Scientist: The target is a polymerase nucleotidyl transferase domain-containing protein from the Patescibacteria group, possibly just one domain of it: MDLQTIKQQALPVLKKHRVSRAAVFGSAVQGEMTAESDVDFLVELPNDVHGFDYIALKLDLEDELKKSLGRDVDVVEYKLIKPSLKSYILPTQMPIY

The starting binder is an antibody Fv, numbered sequentially along each chain: VH: EVKLVESGGGLVQPGGSLTLSCATSGFTLGFYYMYWVRQTPEKRLEWVAYIEVYDDDTYYSDAVKGRFTISRDNAKNTLFLQMSRLKSEDTAVYYCARFWMMNMDYWGQGTSVTVSS VL: DVVMTQTPLSLPVSLGDQASISCRSSQSLLDPDGNNLLHWYLQKPGQSPKLLIYKASNRASGVPDRFSGSGSGTDFTLKISRVEAEDLGVYFCSQGLEIDPVTFGGGTKLEIK

Folding the sequences together gives this model.
Amino acid sequence: MDLQTIKQQALPVLKKHRVSRAAVFGSAVQGEMTAESDVDFLVELPNDVHGFDYIALKLDLEDELKKSLGRDVDVVEYKLIKPSLKSYILPTQMPIY
Amino acid sequence: EVKLVESGGGLVQPGGSLTLSCATSGFTLGFYYMYWVRQTPEKRLEWVAYIEVYDDDTYYSDAVKGRFTISRDNAKNTLFLQMSRLKSEDTAVYYCARFWMMNMDYWGQGTSVTVSS
Amino acid sequence: DVVMTQTPLSLPVSLGDQASISCRSSQSLLDPDGNNLLHWYLQKPGQSPKLLIYKASNRASGVPDRFSGSGSGTDFTLKISRVEAEDLGVYFCSQGLEIDPVTFGGGTKLEIK
Repeated sequence: MDLQTIKQQALPVLKKHRVSRAAVFGSAVQGEMTAESDVDFLVELPNDVHGFDYIALKLDLEDELKKSLGRDVDVVEYKLIKPSLKSYILPTQMPIY
Repeated sequence: EVKLVESGGGLVQPGGSLTLSCATSGFTLGFYYMYWVRQTPEKRLEWVAYIEVYDDDTYYSDAVKGRFTISRDNAKNTLFLQMSRLKSEDTAVYYCARFWMMNMDYWGQGTSVTVSS
Repeated sequence: DVVMTQTPLSLPVSLGDQASISCRSSQSLLDPDGNNLLHWYLQKPGQSPKLLIYKASNRASGVPDRFSGSGSGTDFTLKISRVEAEDLGVYFCSQGLEIDPVTFGGGTKLEIK
């Protein structure tokens, strides 16, 4: 599965969940993806969603991305990137929007 | 096609100020780390400054920290380098570069800055 | 800062010769994924640098297969199997592991005699 296909299939799911900024990172971008590899997403989630609703939003987003792509996904929020990993992850992202 | 075009270079006296521009096209400027890199008269390449994505935090080499400011206007697809208190050792050709996949995949043509009395 | 050392500084060759340029880093350039974040740029006369090889061994788009990169950790080599006139210029290695700052080698001038 190539990056353009990932972008096309993920875009409607991301917009449905009101994701304001999104990218792919990790093995999918670096050309190391296998048929069993997870797809790693960076997202900015809505800032007006808290508590249980936030947990539900994240879980629903992950489930729908998994269904759309037919493989496991990891959703990582931009604001939660560990500072020690930021200078590696962010310069290697493939932006969606 | 990805394109980077620098402008604003020139001859300036020590202590002077100058603003460089980098016009970009073929990509969304705000999605990428952007660098200014300079090439000295001795042909050495040195990083000057970069601006990261998301938070747009800025970082500077020790040689220019406190004197130079990197910024961008994503709506106009333009990157800037504001230079003040210029010194003779700032004499160089200044390049803007897009940074992706931990390398500088596209460079502009460069703009020359000469600091001389 | 990661110090990048290139040899030779000047490399005169005849057309059709093989050329070899060495780059050594002061620390390992392996990232957490096992990639060597060592890159090569070519600056042709009167032009800006242009990406030639990324991650030690991968040719950038449009780069002929006579260019090859190799090495790991701290020692890296760029080879040109048959030098052509358009290969003239200055070759720079660079590391992308420490981006604050990114550092460059001193350059190797390829001269066609």

Where does it sit?

Colleague: On a surface that includes the target's helical residues Lys86, Ser87, Tyr88 and Leu90, the loop from Pro91 to Gln93, and strand residues Arg21, Glu44 and Pro95. Every structure and every gain, loss or tie we discuss is a computational estimate, not a measurement. Each candidate is compared with the template, the best design so far.

Scientist: Take heavy-chain F31M. Phe31 packs on the target's Pro95 and Tyr97, and its backbone hydrogen-bonds to Gln93. Is the candidate a stronger binder, a weaker one, or unchanged?

Colleague: A stronger binder, by prediction, and it becomes the template. Met31 keeps Pro95 and Gln93 but trades Tyr97 for Arg21, while heavy-chain Tyr54 gains contact with the target's Lys79. A flexible side chain probably fits this strand surface better than a rigid ring.

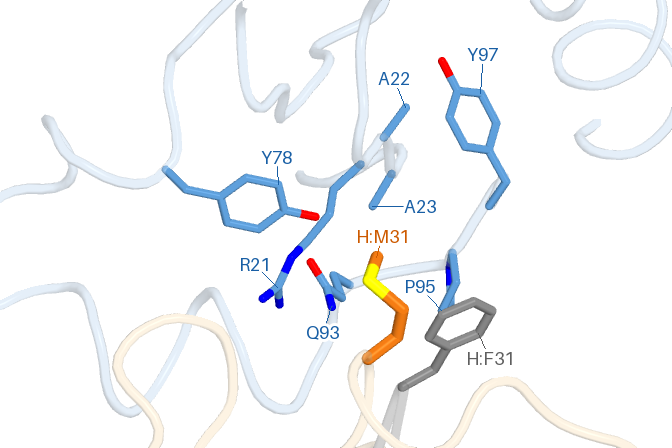
Heavy-chain F31M, with the old side chain gray, the new one orange, and target residues including Arg21, Gln93, Pro95 and Tyr97 blue. The close-ups each come from a single predicted structure, whose polar contacts are dashed; the text goes by what most predictions agree on, which may be fewer bonds.

Scientist: Heavy-chain Glu52 forms a salt bridge with the target's Lys86. Light-chain Asp31 only grazes Tyr88, and light-chain Glu98 has no steady partner. Tighter or looser after heavy-chain E52D with light-chain D31L/E98P?

Colleague: Tighter in the prediction, so all three carry forward. Asp52 keeps the bridge, Leu31 packs on Tyr88, and Pro98 lies against Ser87 and Tyr88. Nonpolar groups plausibly suit that aromatic ring better than acids do, though no substitution can be credited alone.

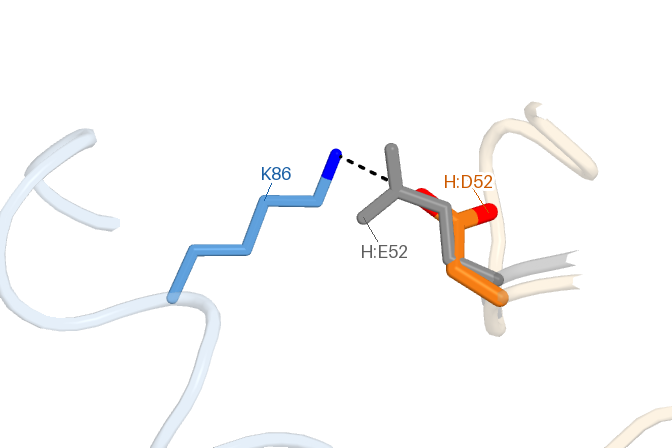
Heavy-chain E52D beside the target's Lys86.

Scientist: Give me a call on heavy-chain G30T/Y33L: keep, cut or indifferent? Gly30 brushes the target's Arg21, and Tyr33 packs on Leu90 and Pro91.

Colleague: Cut; predicted binding worsens greatly. Thr30 hydrogen-bonds to Arg21, but Leu33 loses Leu90 and hardly reaches Pro91, and heavy-chain Tyr54 leaves Lys79. The lost packing may outweigh the new bond.

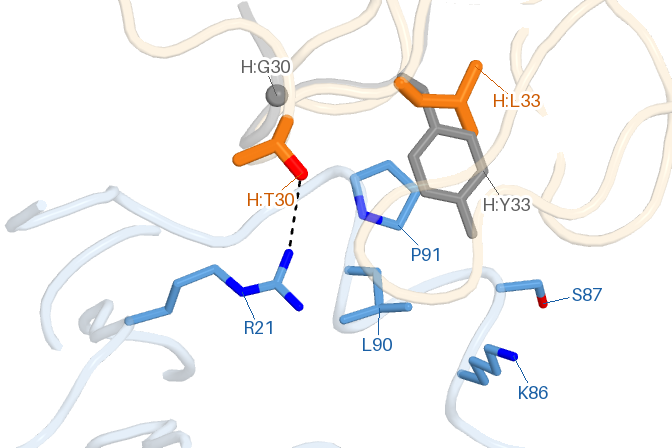
Heavy-chain G30T/Y33L with the target's Arg21, Leu90 and Pro91.

Scientist: Heavy-chain Asp52 pairs with the target's Lys86. What does D52Q do to binding?

Colleague: Predicted binding becomes weaker. Gln52 makes only glancing contact with Lys86. Both glutamate and aspartate form the bridge here, so the missing negative charge is the likely cause.

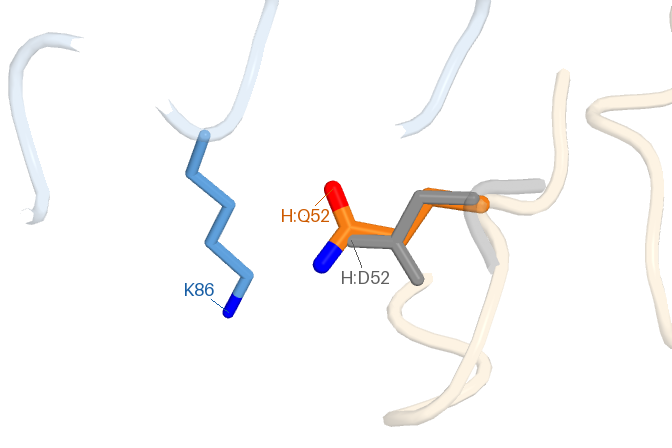
Heavy-chain D52Q beside the target's Lys86.

Scientist: Heavy-chain Tyr54 rests on the target's Arg21, Glu44, Tyr78 and Lys79, heavy-chain Asp55 bridges to Lys86, and light-chain Pro98 packs on Ser87 and Tyr88. Would heavy-chain Y54H/D55N with light-chain P98R hold on more firmly?

Colleague: No, far less firmly, the prediction says. There is no reliable pose from which to read contacts. A smaller ring, a lost acid and an added positive charge could each hurt on this lysine-bearing surface.

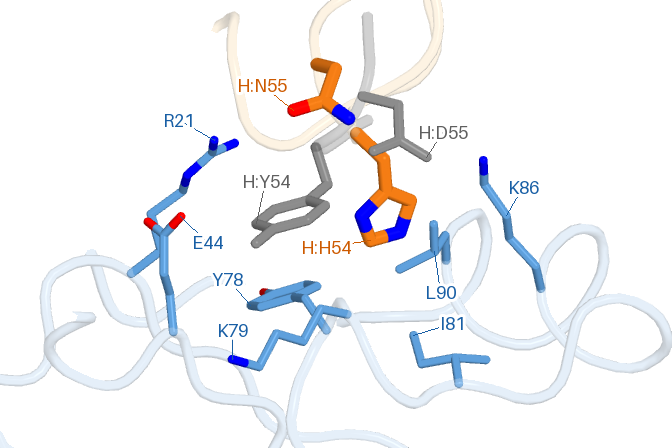
Heavy-chain Y54H/D55N overlaid on the template's pose, near the target's Arg21, Glu44, Tyr78, Lys79 and Lys86.

Scientist: Consider heavy-chain Y33L/Y54E with light-chain I99D. Tyr33 covers the target's Leu90 and Pro91, Tyr54 spans Arg21, Glu44, Tyr78 and Lys79, and Ile99 has a backbone hydrogen bond to Ser87. Stronger, weaker or no change?

Colleague: A much weaker binder, as modelled. Glu54 bridges to Lys86, packs on Tyr78 and Lys79, and makes a backbone hydrogen bond to Arg21. Asp99 bonds to Ser87, but Leu33 again scarcely meets Pro91. The polar contacts apparently cannot make up for two lost rings.

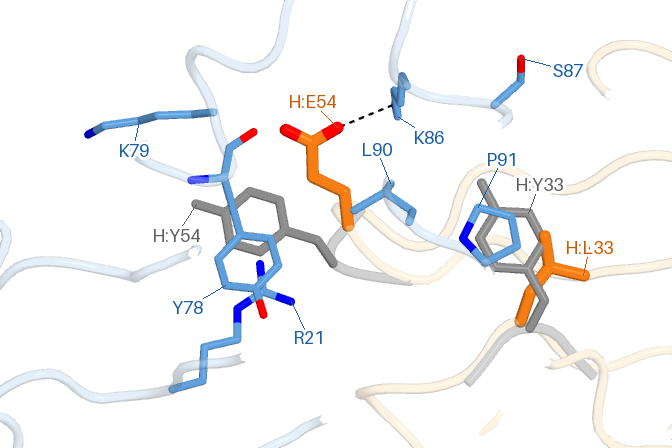
Heavy-chain Y33L/Y54E with the target's Arg21, Tyr78, Lys79, Lys86, Leu90 and Pro91.

Scientist: And heavy-chain Y54W alone, from that same tyrosine lying across Arg21, Glu44, Tyr78 and Lys79? Tighter or looser?

Colleague: Looser, by prediction. Trp54 keeps the target's Arg21 and Tyr78 but loses Glu44 and Lys79. The bulkier ring probably fits less well, and it lacks a hydroxyl for those charged surroundings.

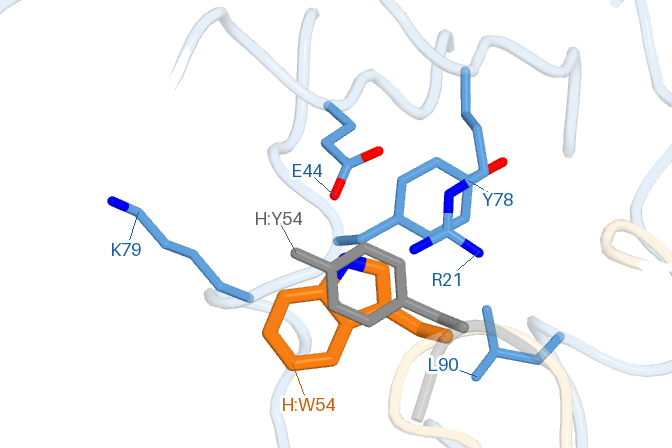
Heavy-chain Y54W among the target's Arg21, Glu44, Tyr78 and Lys79.

Scientist: Heavy-chain Met101 packs on the target's Val29, Gln30 and Thr92, with a backbone-to-backbone hydrogen bond to Pro91. Light-chain Pro98 sits on Ser87 and Tyr88. Keep or cut heavy-chain M101L with light-chain P98Y?

Colleague: Cut; computed binding falls sharply. Leu101 retains Pro91 and Thr92 but misses Val29 and Gln30, and Tyr98 finds no lasting contact. Heavy-chain Trp100 gains Thr92, yet heavy-chain Met102 and light-chain Leu31 both come off Tyr88. Leucine's shorter reach and the uncovering of Tyr88 may both contribute.

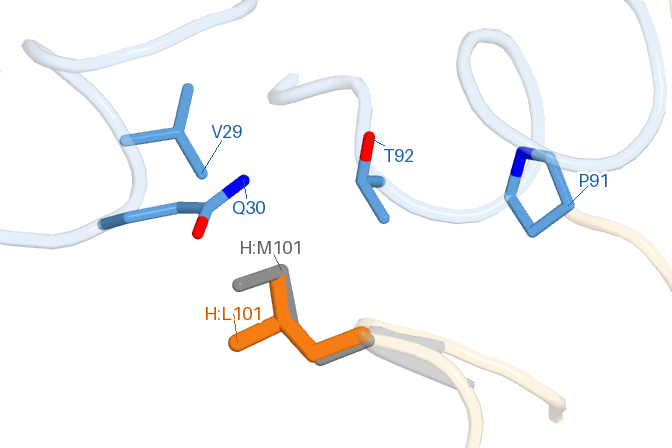
Heavy-chain M101L with the target's Val29, Gln30, Pro91 and Thr92.

Scientist: What follows from heavy-chain D52S with light-chain K55R/I99W? Asp52 bridges to the target's Lys86, Lys55 skims Gln30, and the Ile99 backbone bonds to Ser87.

Colleague: Binding is predicted to become far weaker, and the pose is too uncertain to interpret. Serine cannot form the salt bridge, and tryptophan might crowd Ser87, but the effects cannot be separated.

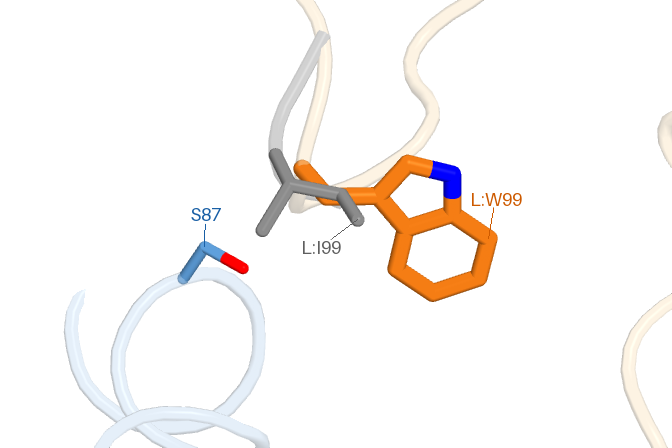
Light-chain I99W overlaid on the template's pose, beside the target's Ser87.

Scientist: Would heavy-chain Y33N/D52W give a firmer hold? Tyr33 lies on the target's Leu90 and Pro91, and Asp52 pairs with Lys86.

Colleague: No, the expected hold is much less firm, with no trustworthy placement. Removing nonpolar packing and a charge pair together probably costs neighbouring anchors.

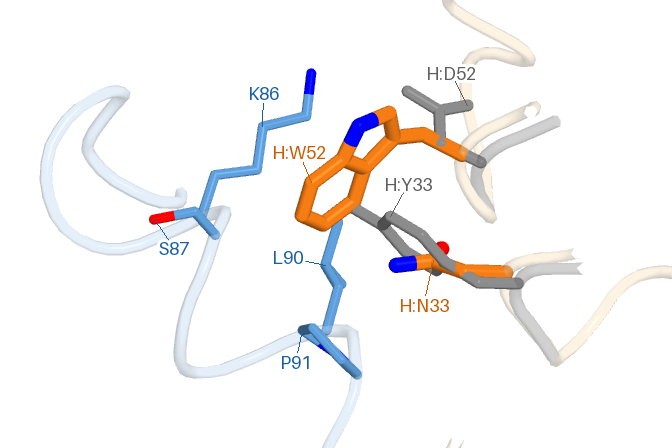
Heavy-chain Y33N/D52W with the target's Lys86, Leu90 and Pro91.

Scientist: Which bin for heavy-chain V53T/F99Y with light-chain P98N: stronger, weaker or unchanged? Val53 lightly touches the target's Leu90 and Gln93, Phe99 packs on Pro91, and Pro98 on Ser87 and Tyr88.

Colleague: Far weaker in the prediction, without a dependable pose. Each substitution puts a polar group where a nonpolar residue meets the target, and burying such groups without partners may be costly.

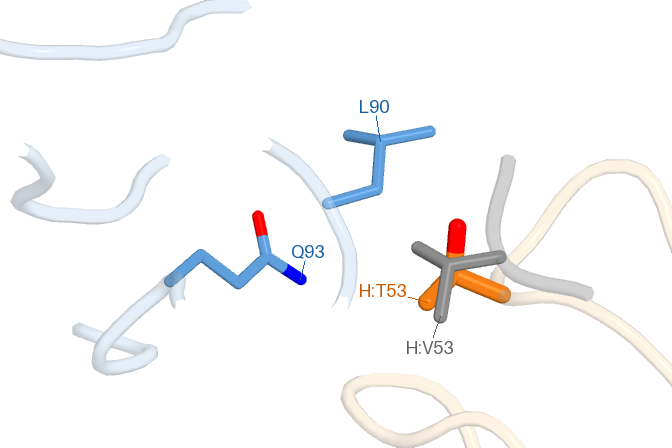
Heavy-chain V53T overlaid on the template's pose, near the target's Leu90 and Gln93.

Scientist: Heavy-chain Y33D changes only the tyrosine on the target's Leu90 and Pro91. Tighter or looser?

Colleague: Much looser, as computed, and no convincing pose emerges. This isolates position 33. A short, charged side chain is presumably a poor cover for that hydrophobic patch, even with Lys86 nearby.

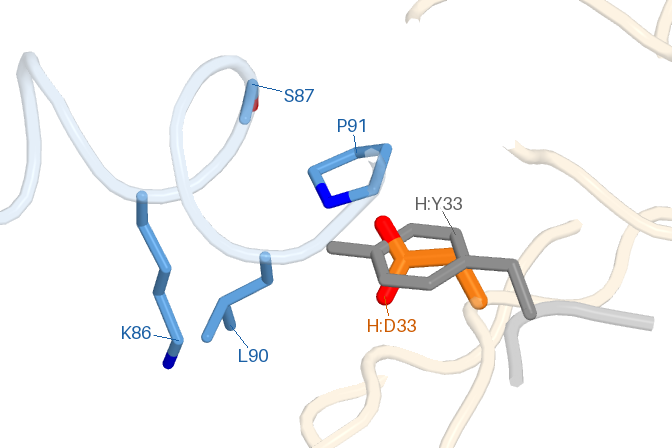
Heavy-chain Y33D near the target's Lys86, Leu90 and Pro91.

Scientist: Your call on heavy-chain Y54P/D55V/D57E? Tyr54 contacts the target's Arg21, Glu44, Tyr78 and Lys79, Asp55 bridges to Lys86, and Asp57 just brushes that lysine.

Colleague: Cut; predicted binding worsens. Pro54 keeps Tyr78 and has a backbone hydrogen bond to Arg21, but Val55 and Glu57 make no stable contact. Heavy-chain Asp52 loses its bridge too, so the loop's release of Lys86 is a likely contributor.

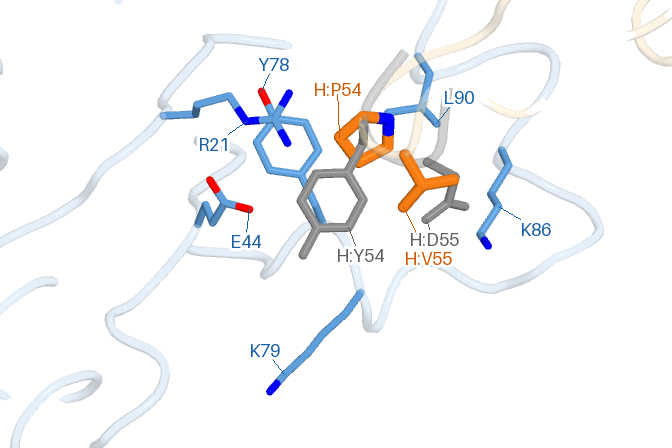
Heavy-chain Y54P/D55V with the target's Arg21, Glu44, Tyr78, Lys79 and Lys86.

Scientist: Heavy-chain Gly30 hardly meets the target's Arg21, and Tyr32 packs on Pro95. What consequence does G30Y/Y32F have?

Colleague: Predicted binding becomes stronger, and this candidate is the new template. Tyr30 packs on Arg21, while Phe32 stays on Pro95. Aromatic rings often lie favorably against arginine, so the added contact is a plausible reason, though neither substitution is tested alone.

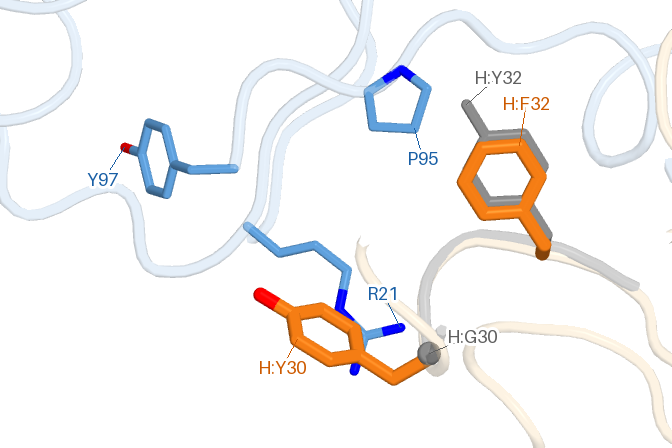
Heavy-chain G30Y/Y32F with the target's Arg21, Pro95 and Tyr97.

Scientist: Would heavy-chain M101Y/M102N with light-chain P98M grip more firmly? Met101 touches the target's Val29 and Thr92 and bonds to the Pro91 backbone. Met102 packs on Tyr88, Pro91 and Thr92, and Pro98 on Ser87 and Tyr88.

Colleague: No, far less firmly by prediction, and the placement is unresolved. The flexible methionines may mould around the target's loop in a way that a rigid ring and a small amide cannot. Losing the proline could matter too.

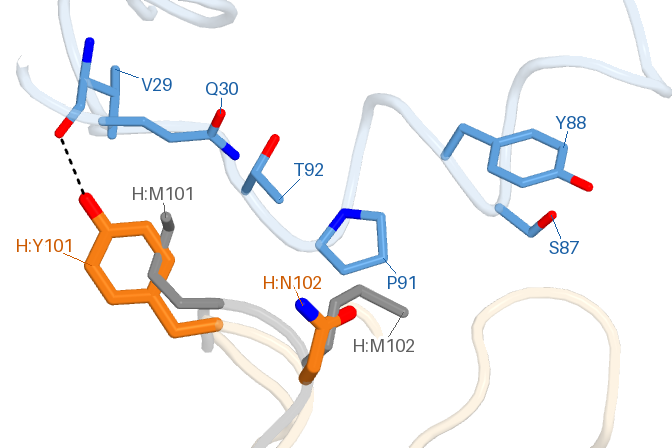
Heavy-chain M101Y/M102N with the target's Val29, Tyr88, Pro91 and Thr92.

Scientist: Sort heavy-chain Y33F with light-chain P98F/I99T: stronger, weaker or no change? Tyr33 rests on the target's Leu90 and Pro91, Pro98 on Ser87 and Tyr88, and Ile99 grazes Ser87.

Colleague: A much weaker binder in the model, with no credible pose to explain why. Phe33 keeps the ring, so the cause could be its missing hydroxyl or the light-chain changes, such as a bulky residue in place of proline.

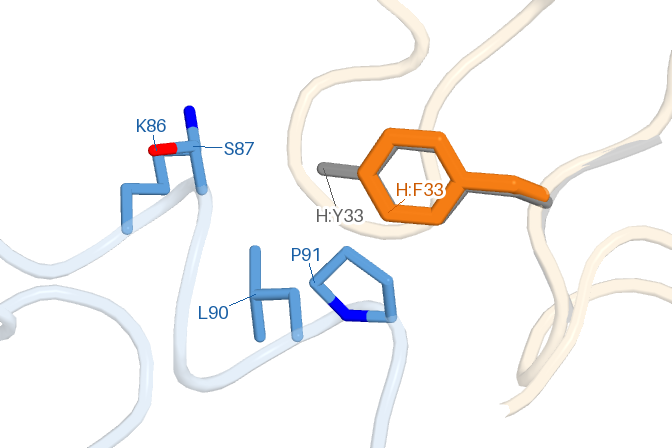
Heavy-chain Y33F near the target's Lys86, Ser87, Leu90 and Pro91.

Scientist: Heavy-chain Asp55 has its salt bridge to the target's Lys86. Tighter or looser after D55S?

Colleague: Far looser, according to the prediction. Ser55 has no steady partner, and heavy-chain Tyr54 slips off Arg21. The acid probably both holds Lys86 and helps position its neighbour.

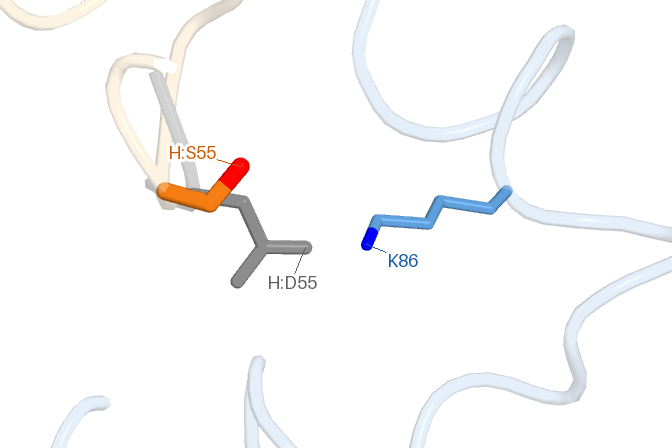
Heavy-chain D55S beside the target's Lys86.

Scientist: Which design comes out best overall?

Colleague: The one carrying heavy-chain G30Y/F31M/Y32F/E52D and light-chain D31L/E98P. It is predicted to bind far better than the start, and its modelled interface is confident. Its sequence is: VH: EVKLVESGGGLVQPGGSLTLSCATSGFTLYMFYMYWVRQTPEKRLEWVAYIDVYDDDTYYSDAVKGRFTISRDNAKNTLFLQMSRLKSEDTAVYYCARFWMMNMDYWGQGTSVTVSS VL: DVVMTQTPLSLPVSLGDQASISCRSSQSLLLPDGNNLLHWYLQKPGQSPKLLIYKASNRASGVPDRFSGSGSGTDFTLKISRVEAEDLGVYFCSQGLPIDPVTFGGGTKLEIK

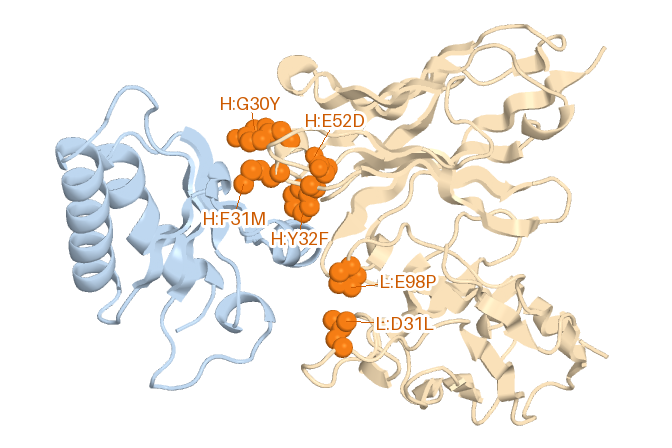
The whole final complex, with the target pale blue, the binder pale orange, and side chains that differ from the start as orange spheres.

Scientist: So what does this target want from a binder?

Colleague: The predictions favor acids at heavy-chain 52 and 55, both paired with the target's Lys86, alongside broad packing. That means heavy-chain Tyr33 over Leu90 and Pro91, and Tyr54 across Arg21, Glu44, Tyr78 and Lys79. Single substitutions support those four positions, as they do methionine over phenylalanine at heavy-chain 31, against Arg21 and Pro95.

The other preferences rest on combined changes. They point to rings at heavy-chain 30 and 32 for Arg21 and Pro95, heavy-chain Phe99 on Pro91, and methionines at heavy-chain 101 and 102 around Pro91 and Thr92. Light-chain Leu31 and Pro98 give Tyr88 nonpolar cover.

The predictions argue against neutralizing either acid, shrinking or charging heavy-chain Tyr33, enlarging Tyr54 to tryptophan, or giving up packing for a new polar contact.